Interviewer: The target is a Pvc16 N-terminal domain-containing protein from Bacteroidales, possibly just one domain of it: MIRKILTYYAGRLDEYLGRTHRQPEGLAMVGLIGTAAEETPNKLVVSLVNLEKEATGDSVYMRSTSGNYAGTLAPLLLNMHIMLAAVYESKRYADSLSVLSDTLEFIQSMPRFETEGHRYTVELVPMSTMDLHNIWTTMGGQYHPSVICKVRGLVIDSGTLVSGSTAAQGNEVSV

Our starting design is a 65-residue minibinder: SPEAEALVAILVALIRRTAEVERIGGPGAERELRELNRMRNFYSIQLLRAMFEDEEREEAEEANS

Co-folded model of the target and the binder:
């Protein structure tokens, strides 16, 4: 599910960049960054860097480690933090900035998307110096121009990761 | 896969602990929140790695069947 969401978003970004750069594909991908990558792809890489709880409607989730609510469990709403990094060879730094600028335009142009019947929103997240440092340190390797986005719409029900609001009763549609 | 499922469980536990620390507050909460954030970051990266490994395994099994 998470991989499918990232693949869809990266595919839409790749289409956007392809029109701008007259290259039909291969400008964006889902991938690992830092020491997990064998070579510099010269692409915009979409990667998962954090999961956090959405700040609303959630006091019931916090009661017990053992699940003291025997009748029903309320769903856990998650925000997914993704890094959009222009991972280019240093001799192509100007290209990396151009691609990142176009990526920022794309983010603003598509703040919402739907895939597999589930709706998601995307917004830029202010990066603290500490958070940026920690992320690149954990991934290892050389820093590259990047931004962090928050993707809203992930739902976990009973410890099973689900997407959108389809987990309850199996027939619910969210707008 | 069992690895990806275990990582999701770890992340859910970290997410719930983060919310609990935010609610309670008190001395040391800011430091604990930073540590929890680093752990969520680390395990999120491992989850993506496990998903790529699952895809490679599935492709190998299809090629052999």
């Amino acid at each position: 599910m998470i991989r499918k969401i990232l693949t869809y978003y990266a595919g839409r970004l790749d289409e956007y960049l392809g029109r701008t750069h007259r290259q039909p594909e291969g400008l964006a991908m889902v991938g690992l960054i830092g020491t997990a990558a064998e070579e510099t792809p010269n692409k915009l890489v979409v990667s998962l860097v954090n999961l956090e709880k959405e700040a609303t409607g959630d006091s019931v989730y916090m009661r017990s480690t053992s699940g003291n609510y025997a009748g029903t469990l309320a769903p856990l709403l998650l925000n997914m933090h993704i890094m959009l990094a222009a991972v280019y060879e240093s001799k192509r730094y100007a290209d990396s900035l151009s691609v990142l600028s176009d990526t920022l335009e794309f983010i603003q142009s598509m703040p919402r998307f739907e895939t597999e019947g589930h709706r998601y929103t995307v917004e830029l997240v202010p990066m603290s110096t500490m958070d940026l440092h920690n992320i690149w340190t954990t991934m290892g390797g050389q820093y590259h121009p990047s931004v962090i986005c928050k993707v809203r719409g992930l739902v976990i029900d009973s410890g099973t990761l689900v997407s959108g609001s389809t987990a309850a009763q199996g027939n619910e549609v969210s707008v | 896969s069992p690895e990806a499922e275990a990582l999701v469980a770890i992340l859910v536990a970290l997410i719930r602990r983060t919310a609990e620390v935010e609610r309670i507050g008190g001395p040391g909460a800011e430091r604990e929140l930073r540590e929890l954030n680093r752990m969520r970051n680390f395990y999120s990266i491992q989850l993506l790695r496990a998903m790529f490994e699952d895809e490679e395994r599935e492709e190998a099994e299809e090629a052999n069947s």

Where does it sit?

Designer: Its helices lie against the target's strand around N50 and L51, the helix bearing I135 and T138, and the loop around L32. Every structure and binding verdict here is computed, not measured.

Interviewer: Binder R40, in helix 2, hydrogen-bonds to target N50 and the L51 backbone. Should R40V be considered a downgrade from the start?

Designer: Yes, a large predicted downgrade. No reliable pose emerges. Valine's side chain cannot make those hydrogen bonds, which may explain it.

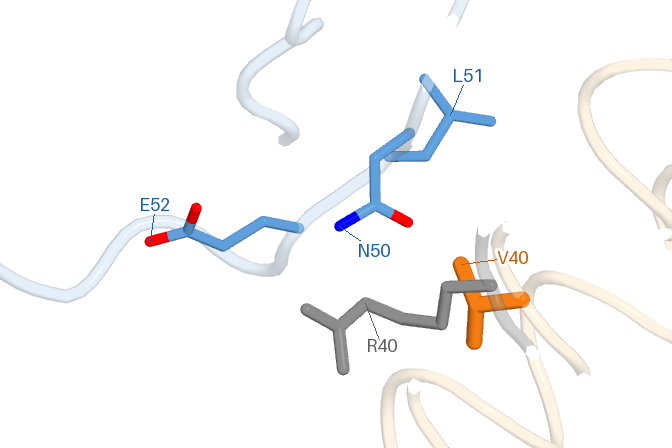
R40V near target N50, L51 and E52, with the old side chain gray, the new orange and target residues blue. In every panel, a dashed line is a polar contact in that particular model; the text counts only contacts that most of the models share.

Interviewer: Binder I15, in helix 1, rests against target L51, E52, K53 and L78. With I15M, which way would binding move?

Designer: Downward, the prediction says. Methionine keeps those contacts except K53; its flexible chain may fit less snugly than a branched one.

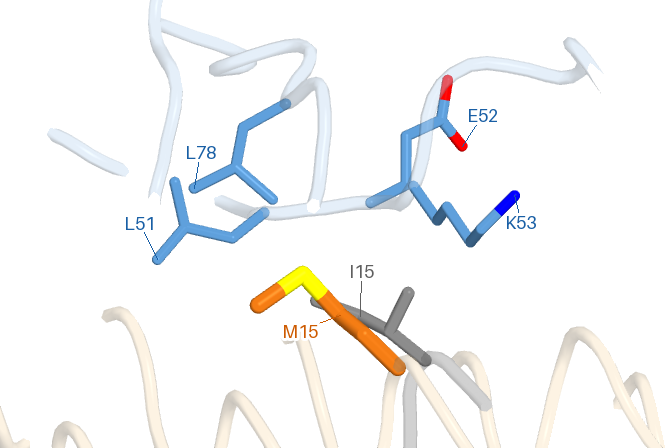
I15M with target L51, E52, K53 and L78.

Interviewer: Binder R49, in helix 2, leans on target L32. Is the R49Y version a better binder?

Designer: No, it is predicted to be poorer. Tyrosine still meets L32, but binder L11 loses target L51. The rigid ring may be harder to accommodate beside this loop.

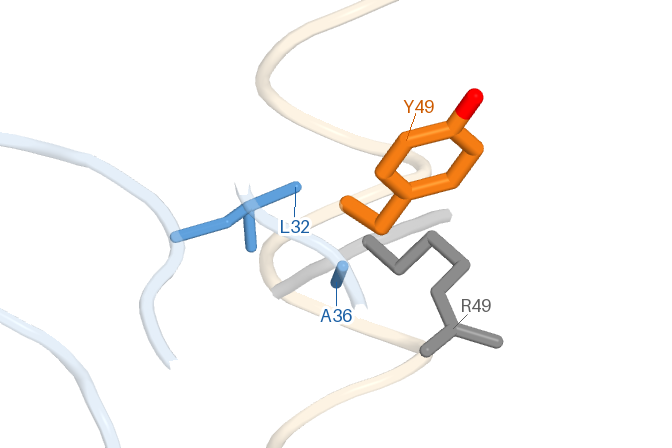
R49Y with target L32 and A36.

Interviewer: Binder N41, in helix 2, hydrogen-bonds to target T138 and the V49 backbone. Is N41Y a downgrade?

Designer: Yes, a predicted downgrade. The binder's placement becomes uncertain, perhaps because tyrosine is too bulky between the target's strand and helix.

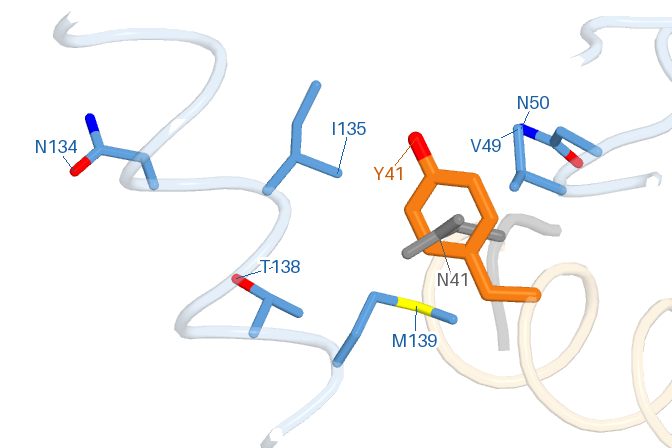
N41Y with target V49, N50, N134, I135, T138 and M139.

Interviewer: Suppose that same hydrogen-bonding asparagine takes the substitution N41I. Where does binding go?

Designer: Upward, by prediction, so N41I is carried forward. Isoleucine nestles against target N50, D131, N134 and I135. Compact nonpolar packing apparently outweighs the lost hydrogen bonds.

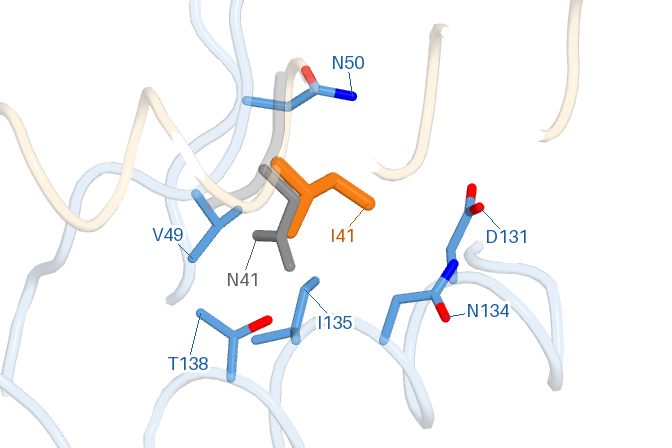
N41I with target V49, N50, D131, N134, I135 and T138.

Interviewer: Binder A19, in helix 1, only grazes target K53. Does A19D beat the best design so far?

Designer: No, they are predicted to be on par, and alanine stays. Aspartate forms a salt bridge with K53, but the cost of shedding water may cancel the benefit.

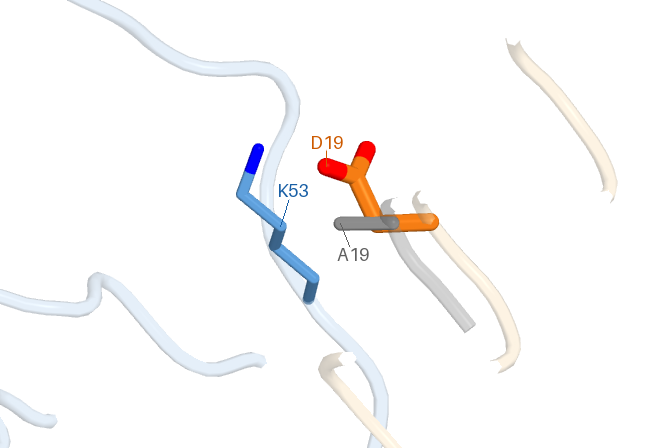
A19D beside target K53.

Interviewer: Binder F52, in helix 2, covers target V30, G31 and L32. Would F52L count as a downgrade?

Designer: No, a predicted upgrade, and it joins N41I. Leucine contacts just G31 at this step. The contacts don't explain the gain, though a smaller side chain may settle more easily against the loop.

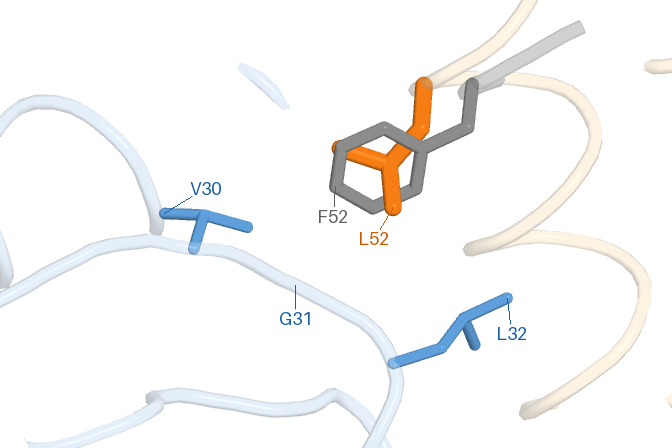
F52L with target V30, G31 and L32.

Interviewer: Binder I15 now touches target L51, E52, K53, L76 and L78. If the design acquires I15V, how does binding move?

Designer: It is expected to stay flat, so isoleucine remains. Valine gives up only L76. It branches near the backbone like isoleucine, which may preserve the useful packing.

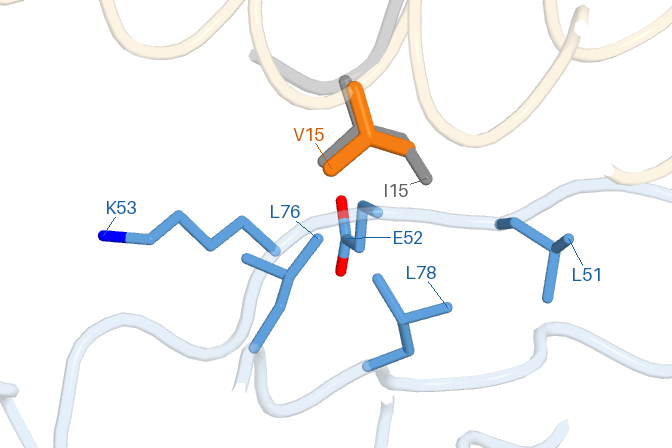
I15V with target L51, E52, K53, L76 and L78.

Interviewer: Binder A19 still just brushes target K53. Does A19S make a better binder?

Designer: No, the predictions are level, and it isn't kept. Serine hardly reaches K53 either, so its hydroxyl probably adds little.

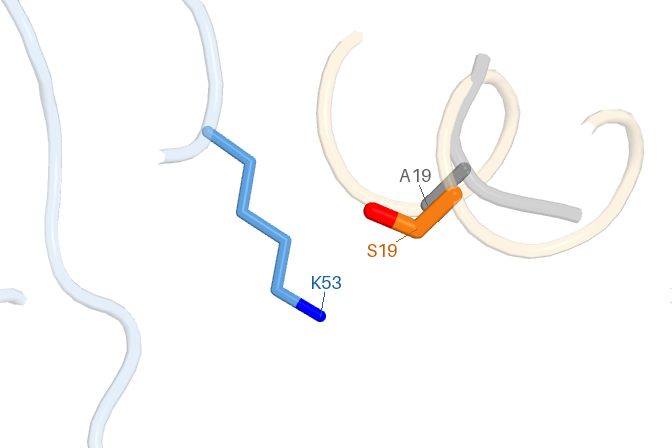
A19S beside target K53.

Interviewer: Binder R49 still lies against target L32. With N41I and F52L present, is R49Y a downgrade?

Designer: Yes, predicted binding falls again. Tyrosine retains L32, so the contacts offer no clear cause. Arginine's charge or flexibility may matter.

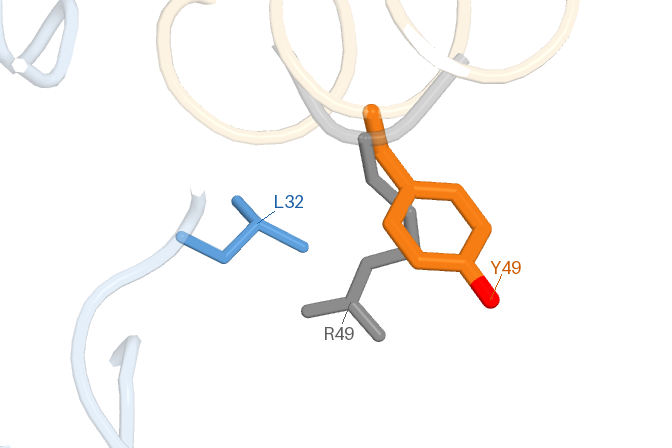
R49Y beside target L32.

Interviewer: Binder N37, in helix 2, now hydrogen-bonds to target N50 and D131. Which direction would N37Y take binding?

Designer: Downward, as modelled. Tyrosine merely skims target N50, M127 and I135, and packing elsewhere rearranges, with gains and losses. The ring probably cannot replace asparagine's short polar links.

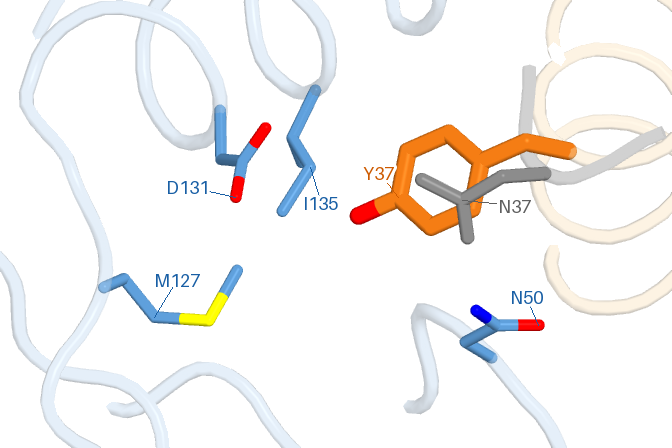
N37Y with target N50, M127, D131 and I135.

Interviewer: Binder R38, in helix 2, rests on target N134. Is R38N better than the best design so far?

Designer: No, computed binding is comparable, and arginine stays. Asparagine hydrogen-bonds to N134 while binder I41 loses target D131, possibly an even trade.

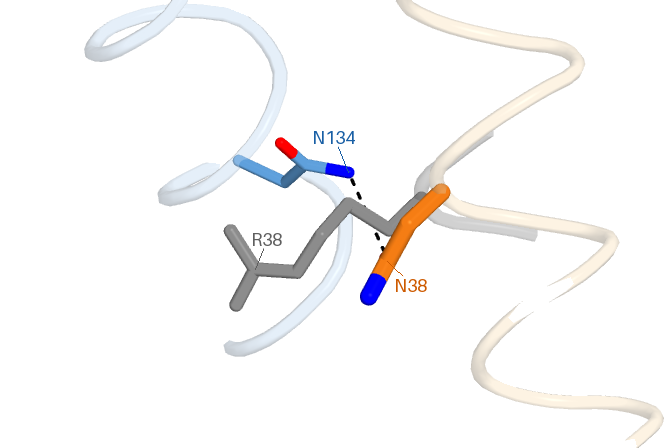
R38N beside target N134.

Interviewer: Binder A4, in helix 1, has no lasting contact with the target. Should we consider A4R a downgrade?

Designer: No, a predicted upgrade, and it is kept. Arginine makes no consistent contact either, and binder L11 loses target L51, so the contacts leave this gain unexplained.

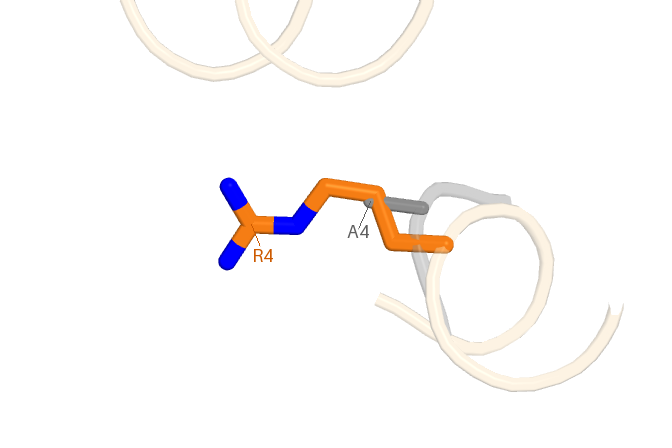
A4R, with no target residue close enough to draw.

Interviewer: Binder R40 currently hydrogen-bonds to the backbone of target L51. Where would R40M send binding?

Designer: Sharply downward, in the prediction. Methionine touches L51 without that bond, and binder I15, S44 and I45 lose target L51, V49 and I135, respectively. This suggests arginine anchors the surrounding packing.

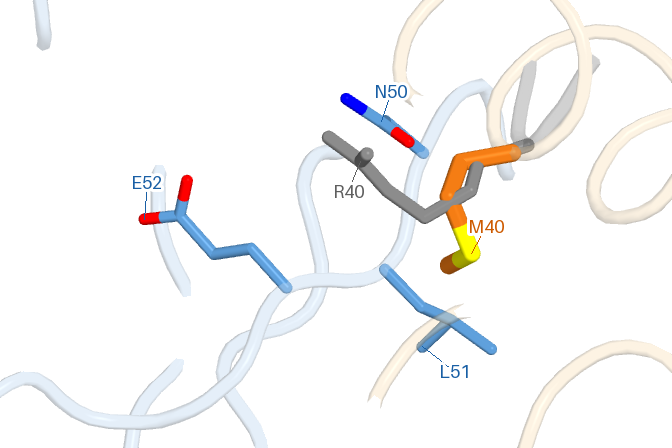
R40M with target N50, L51 and E52.

Interviewer: Binder I41 sits against target N50, D131, N134 and I135. Is the I41K version better?

Designer: No, it is predicted to be far poorer. Lysine keeps only N50 and the binder shifts, separating its N37, R38 and F42 from target D131, N134 and T138, respectively. A long, charged side chain is probably costly to bury here, even near an aspartate.

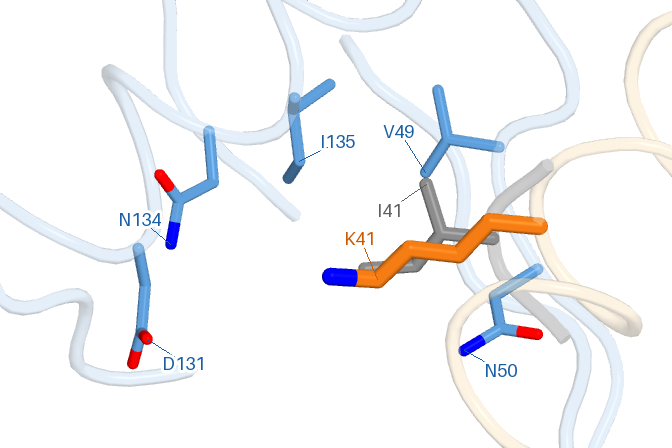
I41K with target V49, N50, D131, N134 and I135.

Interviewer: Take binder R40 again, bonded to the target's L51 backbone. Is R40Y a downgrade?

Designer: Yes, a severe predicted one, with no dependable pose. Tyrosine can donate a hydrogen bond, but presumably lacks the reach, flexibility or charge needed here.

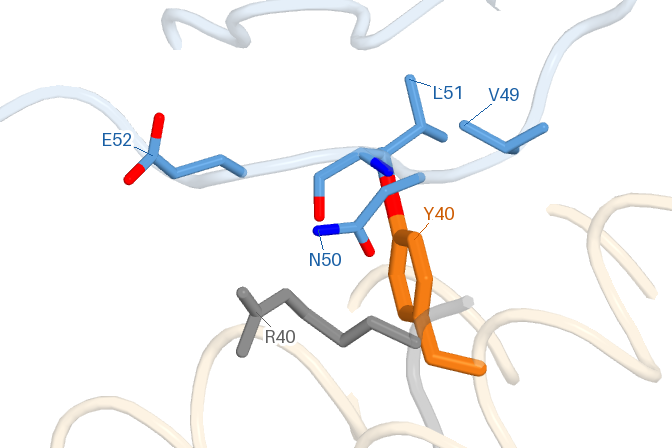
R40Y with target V49, N50, L51 and E52.

Interviewer: Which design is best overall?

Designer: The one carrying A4R, N41I and F52L, with a confidently modelled interface and far better predicted binding than the start: SPEREALVAILVALIRRTAEVERIGGPGAERELRELNRMRIFYSIQLLRAMLEDEEREEAEEANS

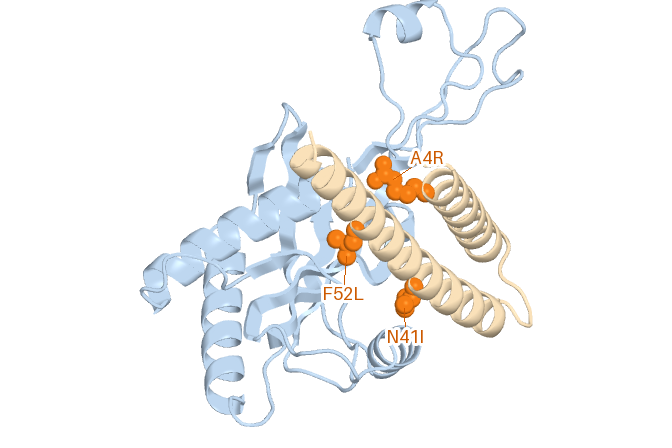
The whole final complex, target pale blue and binder pale orange, with side chains that differ from the start as orange spheres.

Interviewer: What does this target want from a binder?

Designer: The predictions favor an interface carried mainly by helix 2, with arginine at binder position 40 reaching the target's strand backbone, a compact hydrophobe like isoleucine at 41, and hydrogen-bonding asparagine at 37. Beside the target's loop they prefer arginine at 49 and leucine over phenylalanine at 52. In helix 1 they favor branched isoleucine or valine at 15 and, for unclear reasons, arginine at 4.

Binder S44 also hydrogen-bonds to the target's L51 backbone, binder F42, I45, L48 and M51 supply packing, and binder E55 forms a salt bridge with target R3, though no substitution tests these.

The predictions argue against replacing binder R40, placing tyrosine at 37, 41 or 49, or using lysine at 41 or methionine at 15. A new salt bridge at 19 or hydrogen bond at 38 brings no computed gain, so fit appears to matter more than simply adding contacts.